Designing a nanobody against a bacterial plasmid stabilization protein

The target is a bacterial protein annotated as part of a plasmid stabilization system, or possibly one domain of it. Its site is a mostly helical surface that mixes hydrophobic and charged side chains.

Target sequence: MVIKYKPKFERELKTIFDFIAKDSLSRAREFRNELIAKIERTAQTPLICRKSINFDDESIRDLIFKSYVIPYAIENGAIYVLGIYKANEWQA

Starting nanobody: QVQLVESGGGLVQPGGRLRLSCAASGFTFSSSDMQWYRQSPGTERELVAAINDAGDLTDYGDSVKGRFTISRDNAKTTVYLEMNSLKPEDTATYYCSAMLLVGDYWGRGTQVTVSS

Structure prediction before any mutation:
């Protein structure tokens, strides 16, 4: 499937990346690389999809990566990556 | 179109110095992290140095710490690698890389050969 990253996801990832980079640029790079790889694998393996616990739309699924939740939608033959937030932190 | 063009490679004797340059175009350079990787035949690419978008955070591979320095000039959209105290094991093709949050770009590479 084609993957499309929403601007909200990119802004939220930038915030997380910069936070990690204050401690270690290397760890920030590893985090980002592992996350992108997991999103790419998810686009190939629909069995990973779970209903979002924070969206009132059952078509939205949550990808779990470390302590983060990545909501995404499947629409028109594409996966739309909507955001990234820590577990127990919700913002639509 | 994103382009990364490395230059400054060549043949140098052990203990020598080189300065690599990577000219970048086709993206917002000041918002990207930049890296140098190297690869010898039969090995995987390894990170040599990385620098964040602001240029105030850097990281280095263990084998080059203290000998190599990464820097960037956002006005010239160029990243540099100053290589000092070169050793034969530094012989490799050196690649410039730009890491956007959701994309990666690579240059064609420049050869560095450290030999007598």
């Amino acid at each position: 499937m084609v993957i499309k990253y929403k601007p909200k996801f990119e802004r939220e990832l930038k915030t997380i990346f910069d936070f990690i980079a204050k401690d270690s640029l290397s760890r920030a790079r590893e985090f980002r690389n592992e996350l992108i790889a997991k999103i790419e694998r998810t686009a190939q393996t629909p069995l990973i999809c779970r209903k979002s616990i924070n969206f009132d739309d059952e078509s939205i699924r949550d990808l779990i990566f470390k302590s983060y939740v990545i909501p995404y939608a499947i629409e028109n033959g594409a996966i739309y990556v909507l955001g990234i937030y820590k577990a127990n932190e919700w913002q639509a | 179109q994103v382009q990364l063009v490395e230059s400054g490679g060549g043949l140098v004797q052990p203990g020598g110095r080189l300065r690599l340059s990577c000219a970048a175009s086709g993206f917002t350079f000041s918002s990207s992290d930049m890296q140098w990787y190297r690869q010898s035949p039969g090995t995987e690419r390894e990170l040599v140095a990385a620098i964040n978008d602001a240029g105030d955070l850097t990281d280095y591979g263990d084998s080059v710490k203290g000998r190599f320095t990464i820097s960037r000039d956002n006005a010239k959209t160029t990243v540099y690698l100053e290589m000092n105290s070169l050793k034969p094991e530094d012989t490799a093709t050196y690649y410039c890389s730009a890491m956007l949050l959701v994309g990666d770009y690579w240059g064609r590479g420049t050869q560095v050969t450290v030999s007598s």

All structures and outcomes here are computed, and none is measured. Numbering runs sequentially along each chain and follows no antibody scheme.

At the start, the binder's CDR3 loop lies along target Tyr5, Phe9, Glu10, Leu13, Lys14, Phe17 and Arg32. CDR1 meets target Phe17 and Arg29, framework Tyr37 hydrogen-bonds to that arginine, and CDR2 reaches target Lys14 and Ala21. Each variant is made from the baseline, the best design so far, and compared with it. Changed residues always belong to the binder.

1. What do L100F, G103L and D104S do in CDR3? Leu100 and Gly103 hydrogen-bond through the backbone to target Arg32, and Asp104 forms a salt bridge with it. Result: The set is predicted to be helpful and becomes the baseline. Leu103 and Ser104 hydrogen-bond to Arg32, while Phe100 makes no lasting contact. Binder Val102 gains target Arg32 and Ile36, binder Asp59 reaches target Ser26, and binder Leu101 loses its packing. The loop seems to resettle, with no single change clearly responsible.

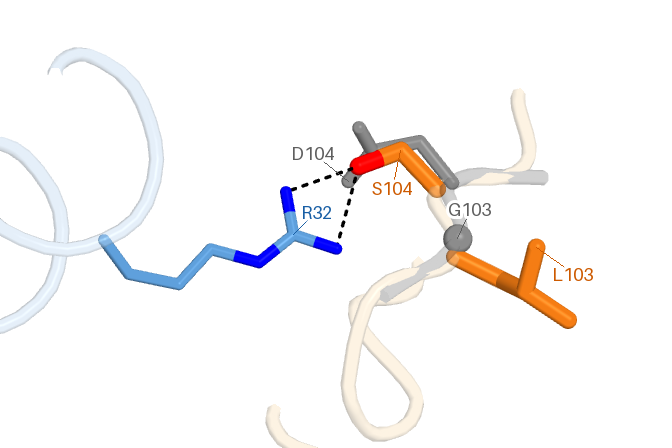
G103L and D104S beside target Arg32, with old side chains gray, new ones orange and target residues blue. Throughout, dashed lines are the polar contacts of just the one model drawn; the text follows the consensus of the predictions, so the two can differ.

2. How do D33E and L103G fare? Asp33 in CDR1 rests against target Phe17, and Leu103 makes a backbone hydrogen bond to target Arg32. Result: They are predicted to be very harmful. No reliable binding arrangement emerges. Since the starting design accommodates Gly103, the longer acid beside a hydrophobic ring is a plausible but unproven cause.

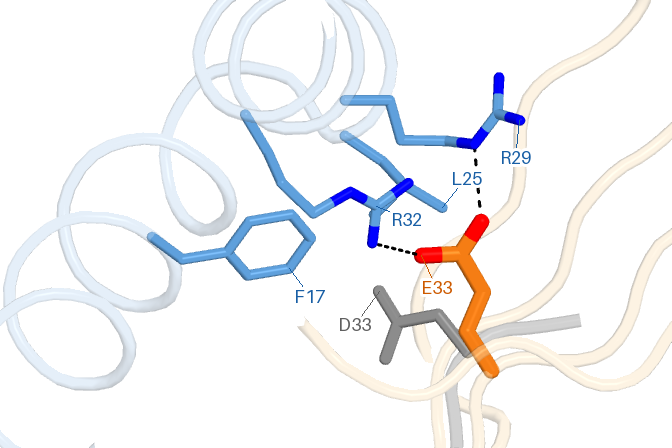
D33E with target Phe17, Leu25, Arg29 and Arg32.

3. What follows from D33K, L57R and D59L? Asp33 touches target Phe17, while in CDR2 Leu57 lies against target Ala21 and Asp59 hydrogen-bonds to the target's Ser26 backbone. Result: The prediction is a very harmful effect. The binder sits differently, and none of the new residues holds a contact. Added positive charge may suit this lysine- and arginine-bearing site poorly.

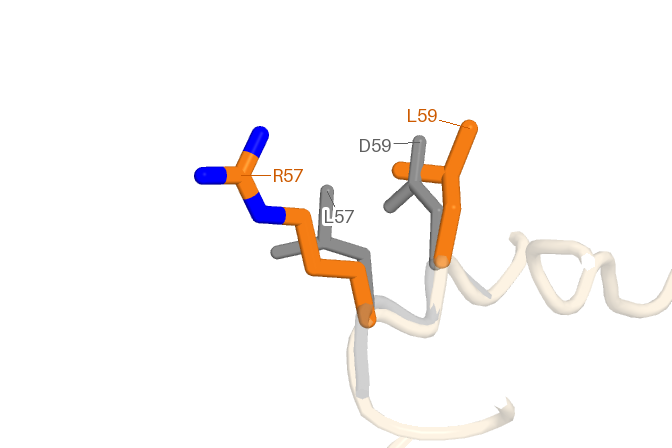
L57R and D59L, with the old binder overlaid on the new pose and no target residue near enough to draw.

4. What about D33S with S104T? Asp33 contacts target Phe17, and Ser104 hydrogen-bonds to target Arg32. Result: This pair is predicted to be very harmful. Ser33 bonds to target Glu10 instead, and Thr104 only grazes target Lys14. Binder Met99 and Val102 lose target Phe17 and Phe9 respectively, suggesting a slide away from the aromatic surface.

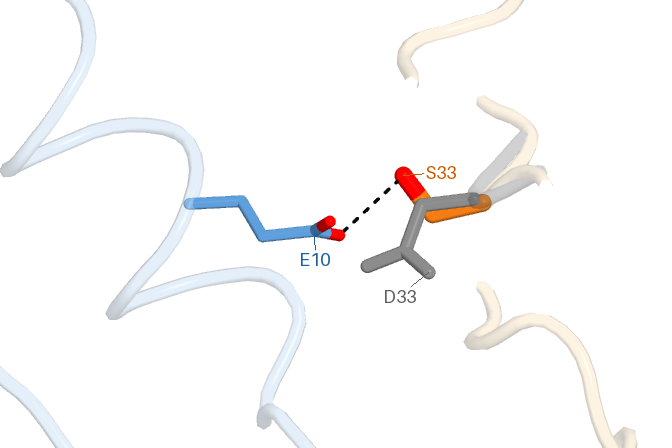
D33S with target Glu10, the old binder overlaid on the new pose.

5. How does CDR2 respond to N52I and D53W? Asn52 brushes target Leu25, and Asp53 forms a salt bridge with target Lys14. Result: A very harmful effect is predicted. The complex has no dependable structure. Tryptophan cannot replace the charge pairing, and its bulk may be hard to fit.

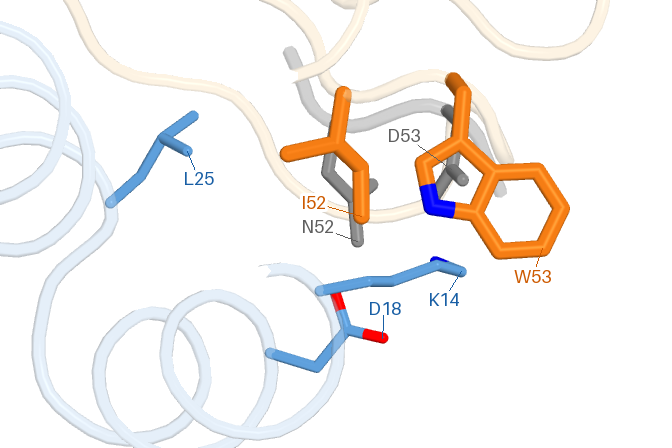
D53W and N52I with target Lys14, Asp18 and Leu25.

6. What is the effect of Q35W, D59N and L103E? Gln35 in CDR1 lies against target Arg29, Asp59 bonds to the target's Ser26 backbone, and Leu103 to target Arg32. Result: Together they are predicted to be very harmful. The binder's placement becomes uncertain. Crowding near Arg29 or the lost charge at 59 could contribute.

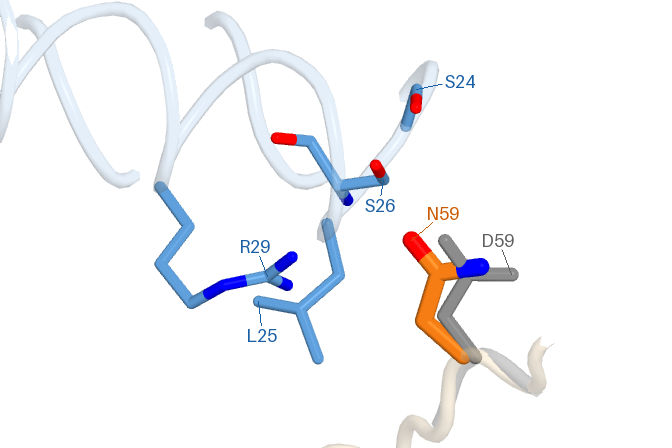
D59N near target Leu25, Ser26 and Arg29, overlaid on the baseline pose.

7. Where do I51F and V102N lead? Ile51 in CDR2 skims target Leu25, while Val102 packs against target Tyr5, Phe9 and Ile36 and makes a backbone bond to Arg32. Result: The variant is predicted to be very harmful. No trustworthy pose is found. A polar amide probably suits that hydrophobic patch badly, though Phe51 could also disturb the fold.

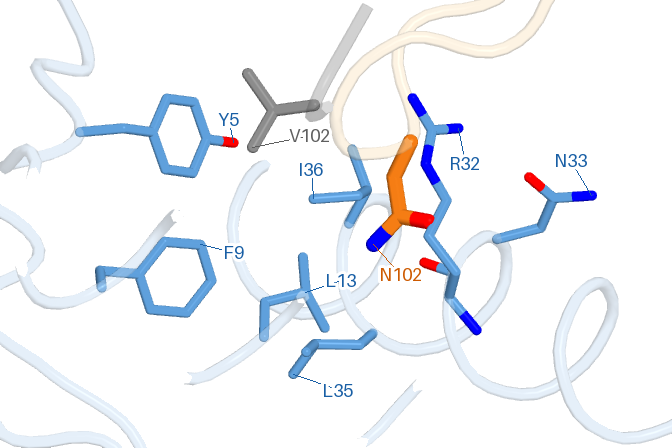
V102N near target Tyr5, Phe9 and Ile36, overlaid on the baseline pose.

8. What happens in CDR1 with D33S and Q35P? Asp33 sits against target Phe17, and Gln35 against target Arg29. Result: These changes are predicted to be very harmful. The binder finds no convincing position. Proline lacks a backbone hydrogen-bond donor and may distort the strand supporting both contacts.

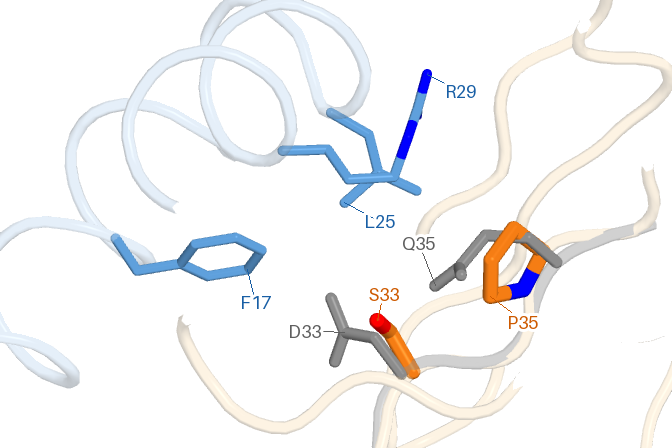
D33S and Q35P near target Phe17, Leu25 and Arg29, overlaid on the baseline pose.

9. How do D53F, L57I and D59P affect the design? Asp53 pairs with target Lys14, Leu57 touches target Ala21, and Asp59 bonds to the target's Ser26 backbone. Result: Their predicted effect is very harmful. The modelled arrangement is unreliable. Removing both acids plausibly strips CDR2 of its polar anchors.

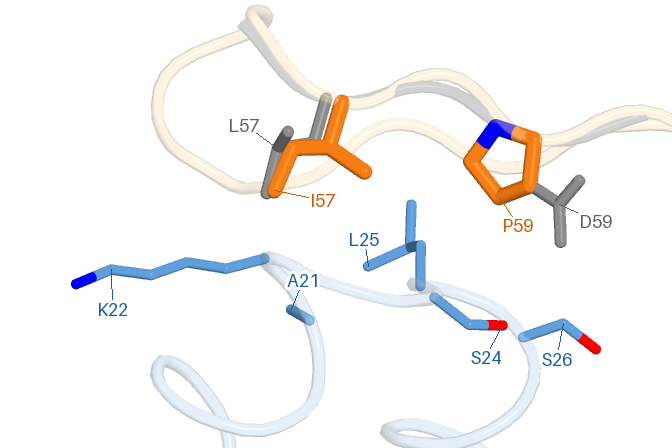
D59P and L57I near target Ala21, Leu25 and Ser26, overlaid on the baseline pose.

10. What comes of I51V and S104A? Ile51 is marginally in touch with target Leu25, and Ser104 hydrogen-bonds to target Arg32. Result: The pair is predicted to be harmless, with no real gain, so the baseline stays. Val51 remains peripheral and Ala104 has no stable partner. Binder Asp33 leaves target Phe17 for a salt bridge with Arg32, perhaps offsetting the lost hydrogen bond.

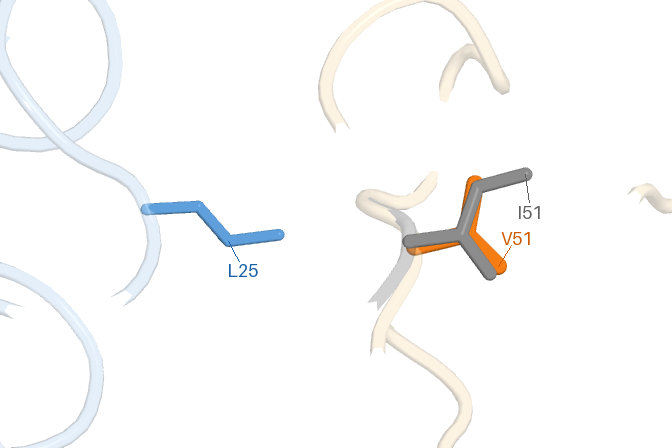
I51V beside target Leu25.

11. What do D33F and D59T bring? Asp33 meets target Phe17, and Asp59 bonds to the target's Ser26 backbone. Result: They are predicted to be harmful. Phe33 packs against target Phe17 and Leu25, and Thr59 against Leu25 and Ser26, but binder Met99 loses target Arg29. The extra packing may not repay the loss of the acid and its hydrogen bond at 59.

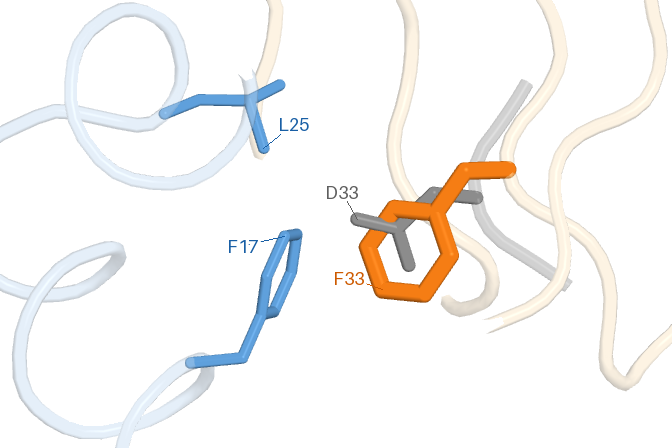
D33F with target Phe17 and Leu25.

12. How do D33V and D59E compare? Again, Asp33 touches target Phe17 and Asp59 bonds to the target's Ser26 backbone. Result: This variant is predicted to be helpful and is carried forward. Val33 packs against Phe17, while Glu59 hydrogen-bonds to Ser26 and forms a salt bridge with target Arg29. Binder Gln35 now hydrogen-bonds to that arginine too. Valine likely suits the ring better than a charge does, and glutamate has the reach for Arg29, though their contributions cannot be separated.

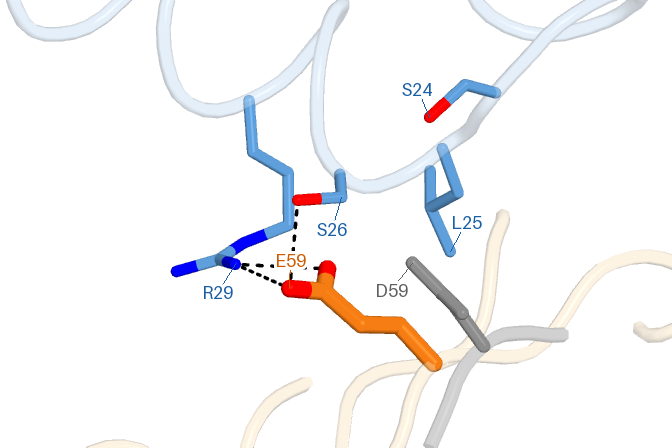
D59E with target Leu25, Ser26 and Arg29.

13. What results from Q35D, D53E and E59H? Gln35 hydrogen-bonds to target Arg29, Asp53 pairs with target Lys14, and Glu59 engages both Ser26 and Arg29. Result: The combination is predicted to be very harmful. Asp35 forms a salt bridge with Arg29, but His59 merely rests on Ser26. Glu53 keeps Lys14 while sitting near target Asp18. Lost bonds at 59 and repulsion between acids may outweigh the new bridge.

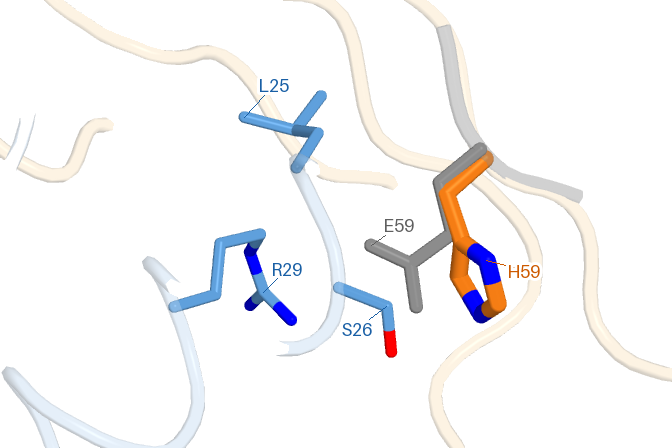
E59H with target Leu25, Ser26 and Arg29.

14. How does CDR3 take F100L and L103S? Phe100 has no persistent target contact, and Leu103 makes a backbone bond to target Arg32. Result: A helpful effect is predicted, making this the new baseline. Leu100 and Ser103 both bond to Arg32 through the backbone, although binder Val102 no longer does. Binder Leu101 now packs against target Glu10, Leu13 and Lys14. The smaller side chains may let the loop lie closer to the helix.

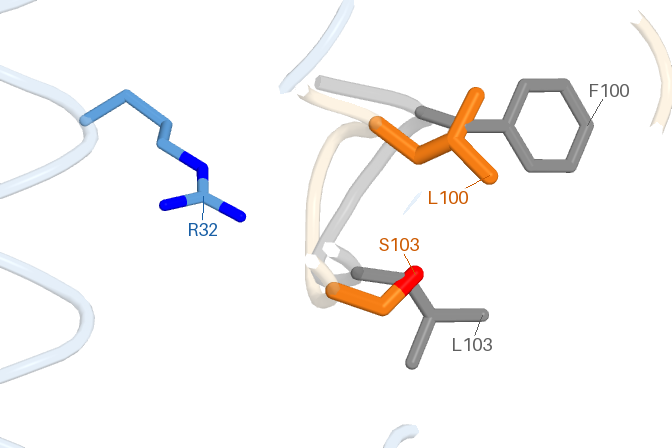
L103S and F100L beside target Arg32.

15. What do L57M, L101N and V102L do together? Leu57 touches target Ala21. Leu101 packs against target Glu10, Leu13 and Lys14 and bonds to Arg32, while Val102 covers target Tyr5, Phe9 and Glu10. Result: They are predicted to be very harmful. Met57 shifts to target Lys22, Leu102 keeps the same partners, and Asn101 retains only the backbone bond. Lost hydrophobic packing at 101 is the likeliest explanation.

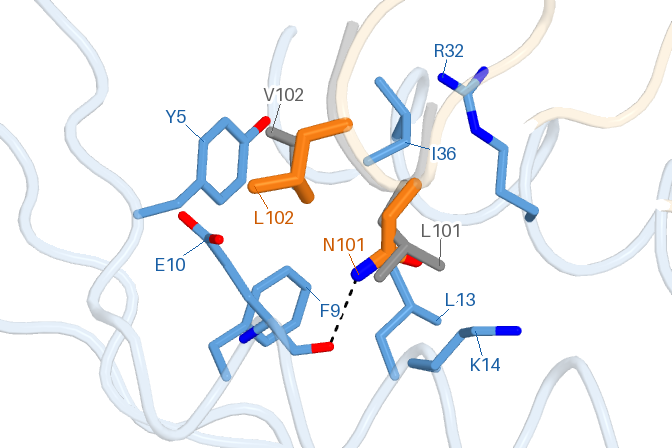
V102L and L101N with target Tyr5, Phe9, Glu10, Leu13, Lys14 and Arg32.

16. What is the outcome of T58I, L101Y and S104R? Thr58 in CDR2 grazes target Leu25, Leu101 lies on target Glu10, Leu13 and Lys14, and both Leu101 and Ser104 bond to target Arg32. Result: The set is predicted to be harmful. Ile58 stays peripheral, and Tyr101 packs against target Leu13, Lys14 and Phe17. Arg104 sits near target Arg29 and Arg32, and binder Leu100 loses its backbone bond. Repulsion between arginines probably contributes.

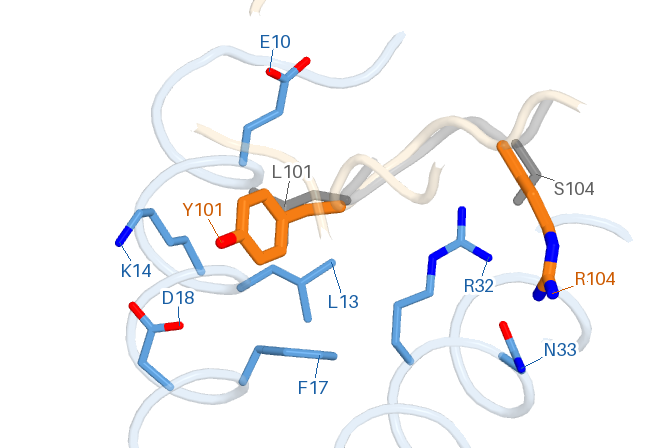
L101Y and S104R with target Leu13, Lys14, Phe17 and Arg32.

17. What about V33G, E59M and V102I? Val33 contacts target Phe17, Glu59 engages target Ser26 and Arg29, and Val102 lies on target Tyr5, Phe9 and Glu10. Result: The predicted effect is very harmful. No well-defined complex appears. Glycine offers no side chain to pack and methionine no charge to pair, so separate anchors probably fail together.

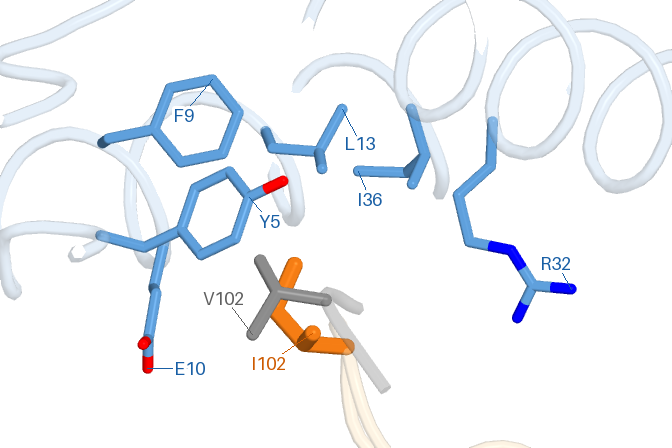
V102I with target Tyr5, Phe9, Glu10 and Ile36.

18. How do N52W, L57F and V102L fare? Asn52 brushes target Leu25, Leu57 touches target Ala21, and Val102 covers target Tyr5, Phe9 and Glu10. Result: These changes are predicted to be harmful. Trp52 packs against target Phe17 and Leu25, Phe57 against Leu25, and Leu102 keeps its partners. Binder Val33 loses Phe17, binder Asp53 loses target Lys14, and binder Glu59 nears target Glu30. The large rings seem to displace existing contacts.

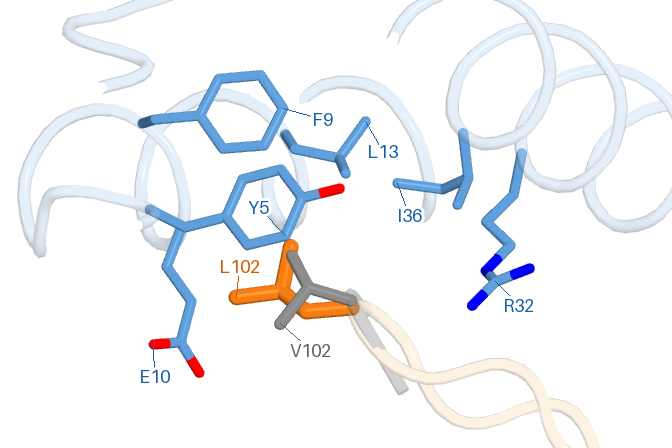
V102L with target Tyr5, Phe9, Glu10 and Ile36.

The best design overall is variant 14, which carries D33V, D59E, G103S and D104S, with Leu100 restored. It is predicted to be a large improvement on the start, and its interface is modelled with confidence.

Final nanobody: QVQLVESGGGLVQPGGRLRLSCAASGFTFSSSVMQWYRQSPGTERELVAAINDAGDLTEYGDSVKGRFTISRDNAKTTVYLEMNSLKPEDTATYYCSAMLLVSSYWGRGTQVTVSS

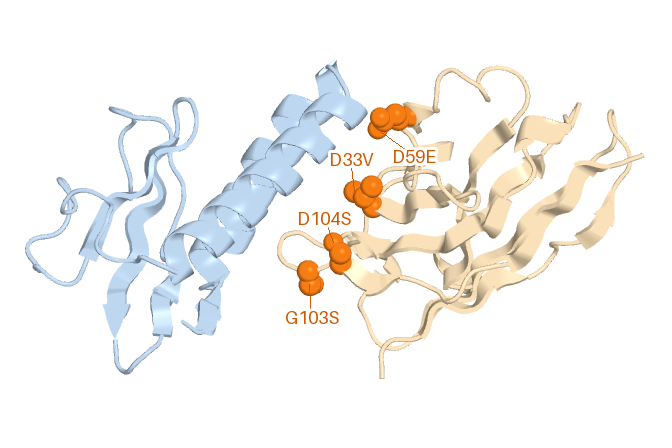
The final complex, with the target pale blue, the binder pale orange and side chains that differ from the start as orange spheres.

What does this target want? Every variant combines changes, so these preferences are inferences. The predictions favor hydrophobic side chains along the target's Tyr5, Phe9, Leu13 and Phe17 surface, supplied by binder Val33, Met99, Leu101 and Val102, with Leu57 on target Ala21. They favor acids facing its positive charges: binder Asp53 for Lys14, and binder Glu59 for Arg29 and neighboring Ser26. Binder Gln35 and Tyr37 add hydrogen bonds to Arg29. Target Arg32 is held by the CDR3 backbone at 100, 101 and 103 and by a small serine at 104, where alanine also appears tolerable.

The predictions argue against added positive charge, losing the acid at 53 or 59, and polar amides at 101 or 102. They also disfavor proline at 35 or 59, and bulky aromatic residues in CDR1 or CDR2, even when these make new contacts.